Q: The target is a restriction endonuclease type IV Mrr domain-containing protein from the Asgard group, with this sequence: MIKEEALYEPIKKALEEKFNNIGKCFLEITSKKIEDSIKKILDDHSVFILETEDKKPDLMGYVLVPSESGFIDKRLVVVEVKNKELKIADIYQIKMYAEVFNTRYAFLISPQGFSEARRRFLQHRFLLHFGGVQSITIMQLLEDYSLKRDNILSYIDPFATEP

The starting design is a 67-residue minibinder: DLDRFFDELRAAFRNLRSFLRFLAENFDDDDEDNLRNFRQYMRFFFDYIRRLFVKYLGFDDDEIFRF

How does it sit on the target?

A: The structures and binding outcomes here are all computer predictions, not measurements. Two binder helices form the interface. Helix 1 runs from target Ser69 and Phe71 to target Tyr155 and Ile156, making salt bridges with target Arg104 and Glu162 along the way. Helix 2 lays aromatic side chains against the target loop that carries Phe126, His129 and Val133.

Q: What happens in the first round, with the binder mutations p.Ser18Gln and p.Phe22Gly?

A: Both positions are in helix 1, where Ser18 rests against target Tyr155, and Phe22 against target Gln123 and Tyr155. Predicted affinity is higher, so this becomes the parent sequence, the basis for further mutations.

Gln18 reaches target Ile156 and Asp157 and hydrogen-bonds to the latter's backbone. Gly22 only grazes target Tyr155, but binder Leu23 now meets that ring. Binder Tyr41 gains a hydrogen bond to the target Val133 backbone, while binder Arg17 loses its salt bridge to target Glu162. Glutamine's reach may help, as may the room glycine leaves; their effects cannot be separated.

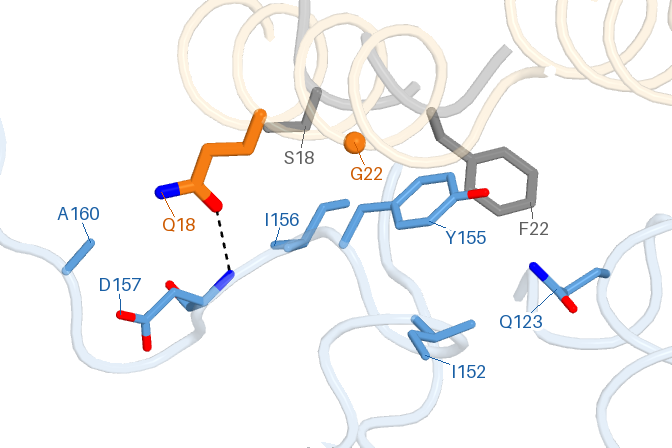
The p.Ser18Gln and p.Phe22Gly sites near target Gln123, Tyr155, Ile156 and Asp157, with old side chains gray, new ones orange and target residues blue. These views use one predicted model apiece and draw its polar contacts as dashes; the description keeps to bonds found in a majority of the models.

Q: What about p.Leu23Phe with p.Gln40Met?

A: Leu23 in helix 1 touches target Tyr155, and Gln40 in helix 2 touches target Phe126. The variant is a poorer predicted binder and is dropped. Met40 keeps its contact, but Phe23 hardly meets the tyrosine, and binder Gln18 no longer lies against target Asp157. The rigid ring may fit less well than leucine, though methionine could share the blame.

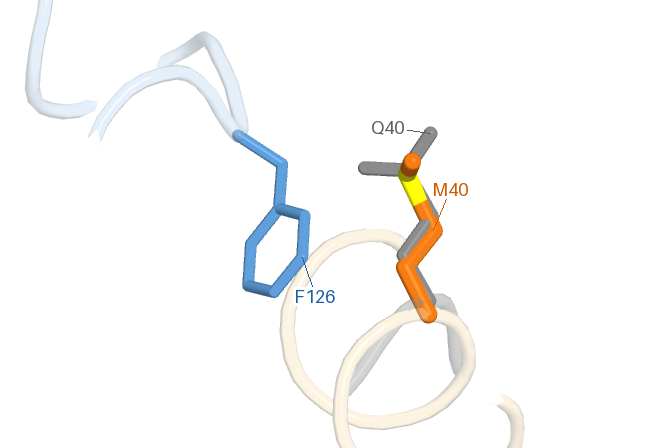
The p.Gln40Met mutation beside target Phe126.

Q: And p.Asp1Phe?

A: Asp1, at the binder's amino terminus, has no lasting contact with the target. The mutation is expected to reduce affinity, so aspartate stays. Phe1 finds no steady partner either, and the contacts do not explain the decline.

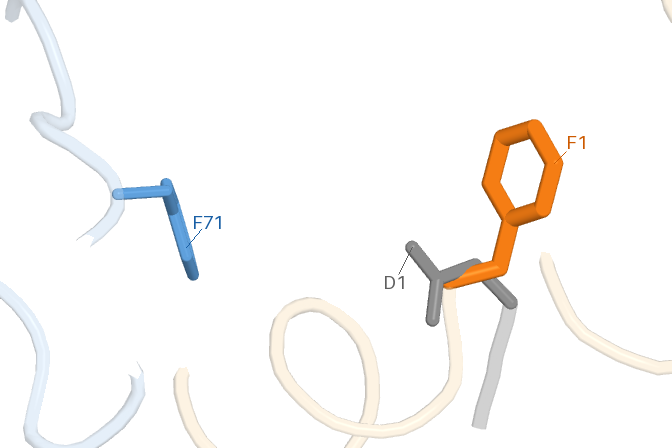
The p.Asp1Phe site, shown with target Phe71.

Q: How does p.Asn37Phe fare?

A: Asn37 in helix 2 lightly brushes the target from Gln123 to Phe126. By the model, the mutant is less likely to bind than the parent sequence. Phe37 settles against target His124, Phe126 and Tyr155, but binder Phe19 loses target Phe126, and binder Tyr41 loses its backbone hydrogen bond. The bulky ring seems to gain its contacts at the expense of existing ones.

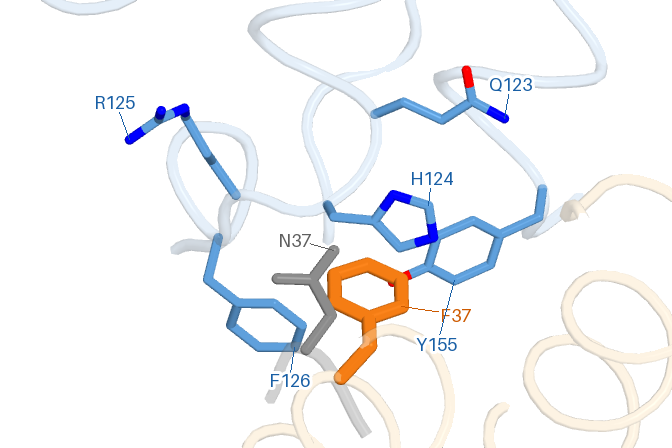
The p.Asn37Phe mutation among target His124, Phe126 and Tyr155.

Q: What does p.Asp7His do?

A: Asp7, early in helix 1, hydrogen-bonds to target Ser67 and Ser69. Histidine is expected to enhance affinity, and it joins the parent sequence.

His7 nestles against target Ser67, Phe71 and Asp73, with hydrogen bonds to target Asp73 and Arg75. Binder Asp3 also picks up target Phe71. Histidine probably suits this mixed aromatic and charged patch because its ring can both pack and hydrogen-bond. Removing a negative charge near target Asp73 may help too.

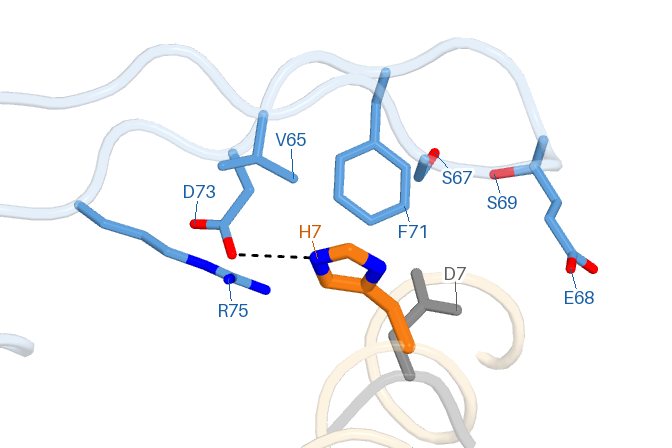
The p.Asp7His mutation with target Ser67, Ser69, Phe71, Asp73 and Arg75.

Q: What comes of p.Gln18Asn with p.Asp30Tyr?

A: Gln18 contacts target Ile156 and Asp157, bonding to the latter's backbone, and Asp30, in a binder loop, hydrogen-bonds to target His124. Predicted affinity is far lower, and neither mutation is kept.

Asn18 loses the backbone bond and only skims target Tyr155 and Ile156. Tyr30 touches the histidine without a hydrogen bond. Binder Phe19 and Asn37 also lose their packing against target Phe126, as does Leu23 against target Tyr155. Asparagine, one carbon shorter than glutamine, plausibly lacks the reach, although the loop mutation may matter as well.

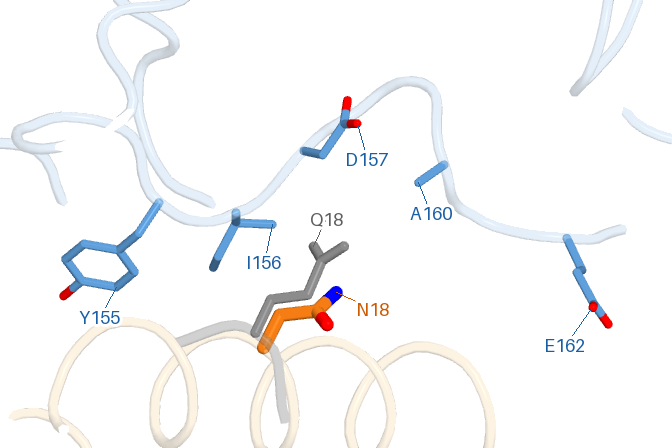
The p.Gln18Asn mutation near target Tyr155, Ile156 and Asp157.

Q: And p.Asp28Ala?

A: Asp28 is a loop residue with no stable target partner. Predicted affinity is essentially unchanged, and the parent sequence stands. Ala28 has no partner either, which may explain the indifference, though binder Asn15 loses its packing against target Val133.

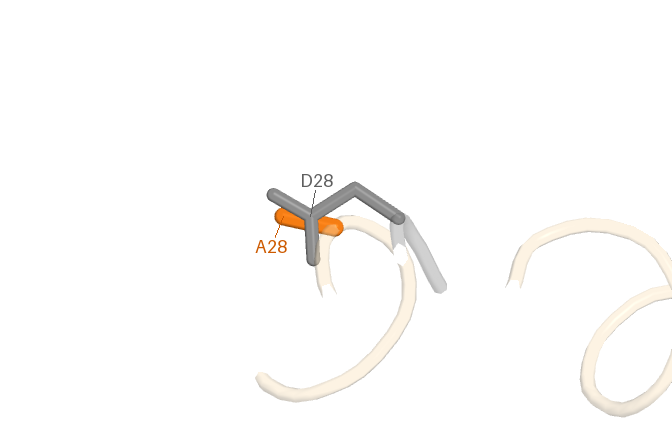
The p.Asp28Ala site, with no target residue near enough to draw.

Q: How about p.Arg17Ile with p.Leu23Ala?

A: In helix 1, Arg17 just reaches target Glu162, while Leu23 leans on target Tyr155. This pair makes a poorer predicted binder and is set aside.

Ile17 has no steady contact, and Ala23 scarcely reaches the tyrosine. Binder Arg14 trades a backbone hydrogen bond for a salt bridge at target Glu162, and binder Asn15 and Phe19 lose packing against target Val133 and Phe126, respectively. Both larger and smaller replacements for Leu23 have now loosened its contact, suggesting leucine is a good fit, though neither is tested alone.

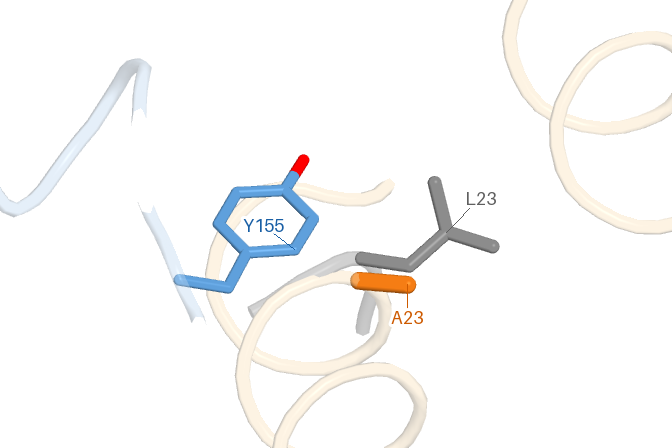
The p.Leu23Ala mutation beside target Tyr155.

Q: What happens with p.Ala11Trp and p.Tyr41Phe?

A: Ala11 in helix 1 makes only glancing contact with target Arg75 and Arg104. Tyr41 in helix 2 lies against target Phe126 and hydrogen-bonds to the target Val133 backbone. The model rates the variant more likely to bind, and both mutations enter the parent sequence.

Trp11 spreads across target Arg104, Val133 and Gln134. Phe41 gives up the hydrogen bond but packs against both target Phe126 and Val133. Binder Arg14 swaps its backbone bond to target Glu162 for a salt bridge. Tryptophan probably fills space that alanine leaves empty, and phenylalanine suits its nonpolar neighbors, but neither can take sole credit.

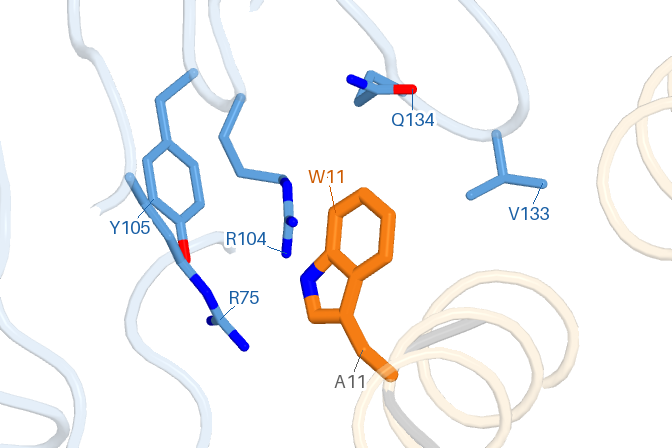
The p.Ala11Trp mutation with target Arg75, Arg104, Val133 and Gln134.

Q: And p.Asn37Gln with p.Ile49Val?

A: Both are in helix 2. Asn37 now hydrogen-bonds to the target Gln123 backbone, and Ile49 has no regular target contact. The variant is a comparable predicted binder and is not adopted. Gln37 keeps the bond, presumably because it retains an amide, and adds contact with target Phe126. Val49 remains uninvolved, and binder Arg14 loses its salt bridge.

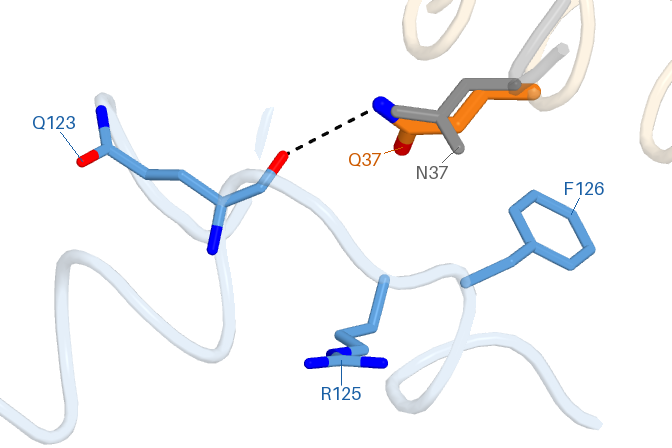
The p.Asn37Gln mutation near target Gln123, Arg125 and Phe126.

Q: What do p.Glu8Trp and p.Phe41His do together?

A: Glu8 in helix 1 forms a salt bridge with target Arg104, though it sits near the like-charged target Asp73. Phe41 touches target Phe126 and Val133. By the model, this variant is far less likely to bind, and it is discarded.

It cannot be placed reliably on the target, so its contacts are unknown. Losing the salt bridge or putting a polar ring on a nonpolar patch could each contribute, but that is conjecture.

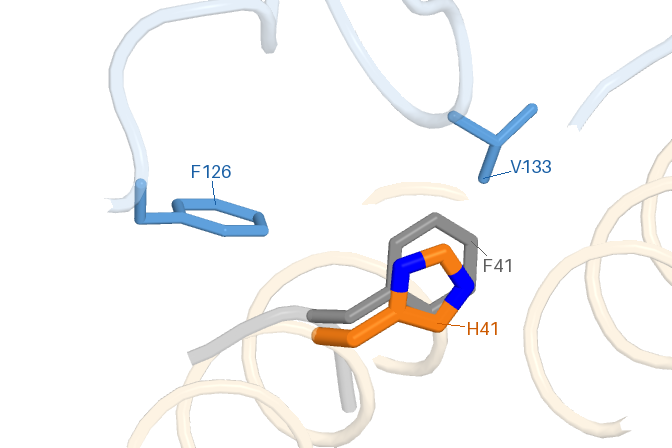
The p.Phe41His mutation by target Phe126 and Val133, with the variant overlaid on the parent's pose.

Q: What about p.Asn37Gln with p.Phe44Gly?

A: Asn37 bonds to the target Gln123 backbone, and Phe44 in helix 2 covers target Phe126 and His129. Predicted affinity holds about level, leaving the parent sequence in place.

Gln37 retains the bond, while Gly44 merely grazes target Gly132. Binder Asn15, Leu23 and Asp33 lose some packing, but binder Arg10 meets target Glu162 and binder Arg51 hydrogen-bonds to the target Gly131 backbone. These gains may offset the missing ring.

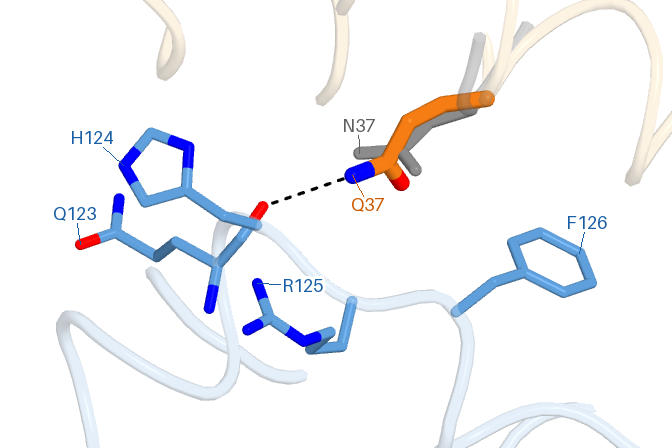
The p.Asn37Gln mutation alongside target Gln123, His124, Arg125 and Phe126.

Q: And when p.Asn37Gln comes with p.Phe67Leu?

A: Asn37 has that same backbone bond, and Phe67, at the binder's carboxyl terminus, has no steady target contact. The model finds binding about as likely, so neither is carried forward. Gln37 again preserves the bond, Leu67 stays unengaged, and binder Arg14 loses its salt bridge. The two amides appear interchangeable here.

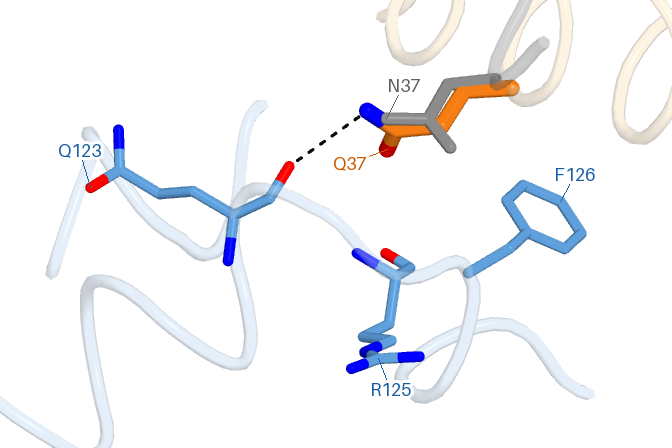
The p.Asn37Gln site with target Gln123, Arg125 and Phe126.

Q: How does p.Phe44Gly fare with p.Ile64Val?

A: Phe44 rests on target Phe126 and His129, while Ile64 in helix 3 makes no lasting target contact. Little change in affinity is expected, and the parent sequence stays.

Gly44 brushes target Gly132, and Val64 gains no partner. Binder Phe41 adds target Ile156 and binder Arg51 again bonds to target Gly131, while binder Asn15, Leu23 and Tyr48 each lose some packing. The interface seems able to rearrange around the loss of Phe44.

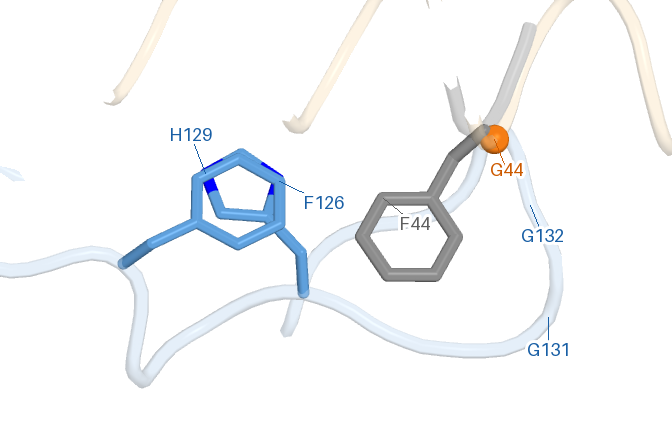
The p.Phe44Gly mutation near target Phe126, His129, Gly131 and Gly132.

Q: What follows from p.Phe41Leu with p.Tyr48Trp?

A: Phe41 contacts target Phe126 and Val133, and Tyr48, further along helix 2, contacts target Gly132 and Val133. The pair is expected to reduce affinity and is not kept.

Leu41 retains only target Phe126, and Trp48 only target Gly132. Both thus let go of target Val133, a plausible cause of the decline, even though binder Phe19 gains target Ser135 and Ile156.

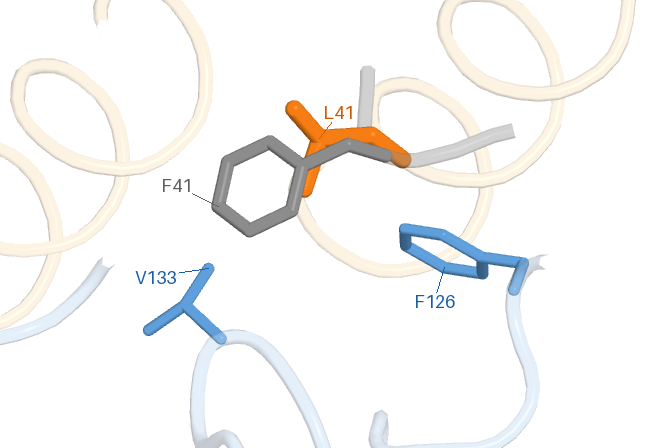
The p.Phe41Leu mutation beside target Phe126 and Val133.

Q: And p.Asp61Pro with p.Asp62Glu?

A: Neither of these helix 3 aspartates steadily touches the target. Predicted affinity is much the same, so the parent sequence is retained. The replacements make no steady contact either, consistent with this helix lying outside the interface.

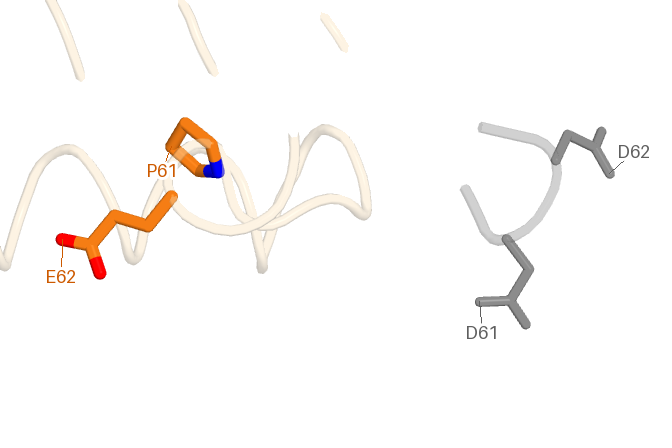
The p.Asp61Pro and p.Asp62Glu sites, with the parent overlaid on the new pose and no target residue close enough to show.

Q: What about p.Trp11Phe with p.Phe44Gln?

A: Trp11 lies across target Arg104, Val133 and Gln134, and Phe44 meets target Phe126 and His129. The result is a similar predicted binder that does not replace the parent sequence.

Phe11 keeps the same partners, suggesting a smaller aromatic ring suffices, and Gln44 touches target Phe126 and Gly132. Binder Ala12 gains packing against target Val133 as binder Asn15 loses it, and binder Phe19 loses target Phe126.

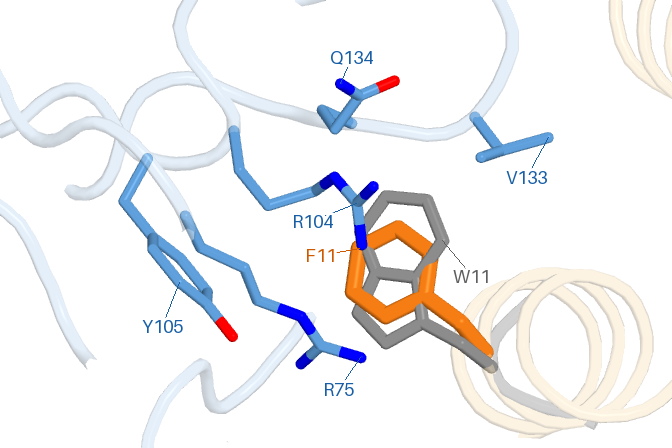
The p.Trp11Phe mutation with target Arg104, Val133 and Gln134.

Q: Which design is best overall?

A: The one from round nine, carrying p.Asp7His, p.Ala11Trp, p.Ser18Gln, p.Phe22Gly and p.Tyr41Phe. It is a far better predicted binder than the start, with a confidently modelled interface. Its sequence is: DLDRFFHELRWAFRNLRQFLRGLAENFDDDDEDNLRNFRQFMRFFFDYIRRLFVKYLGFDDDEIFRF

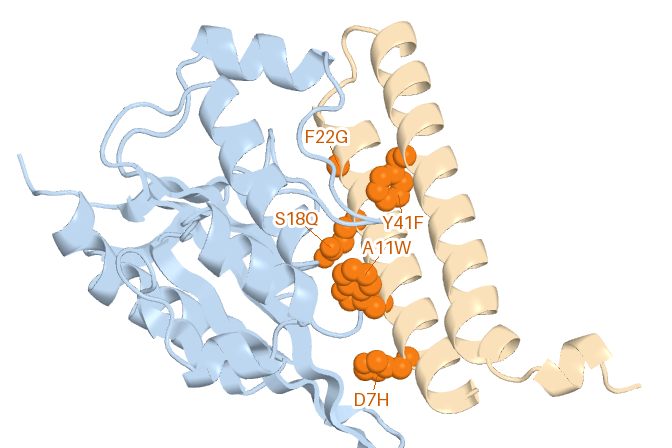
The whole final complex, with the target pale blue, the binder pale orange and side chains that differ from the start as orange spheres.

Q: What does this target want from a binder?

A: The predictions favor aromatic packing around target Phe126 and Val133, supplied by binder Phe19, Phe41, Phe45 and Tyr48, plus tryptophan or phenylalanine at binder position 11. Leucine at binder position 23 appears to suit target Tyr155.

Around that core, they favor polar groups with suitable reach: binder His7 against target Asp73 and Arg75, and amides at binder positions 15, 18 and 37 bonding to the backbones of target Val133, Asp157 and Gln123. Binder Glu8 and Arg14 supply salt bridges to target Arg104 and Glu162. Binder position 44 and the tested helix 3 sites are tolerant.

The predictions disfavor phenylalanine at binder position 37 and, for unclear reasons, at position 1. They also argue against shortening Gln18, resizing Leu23, putting histidine or leucine at 41, or putting tryptophan at 8 or 48, though those warnings all come from paired mutations.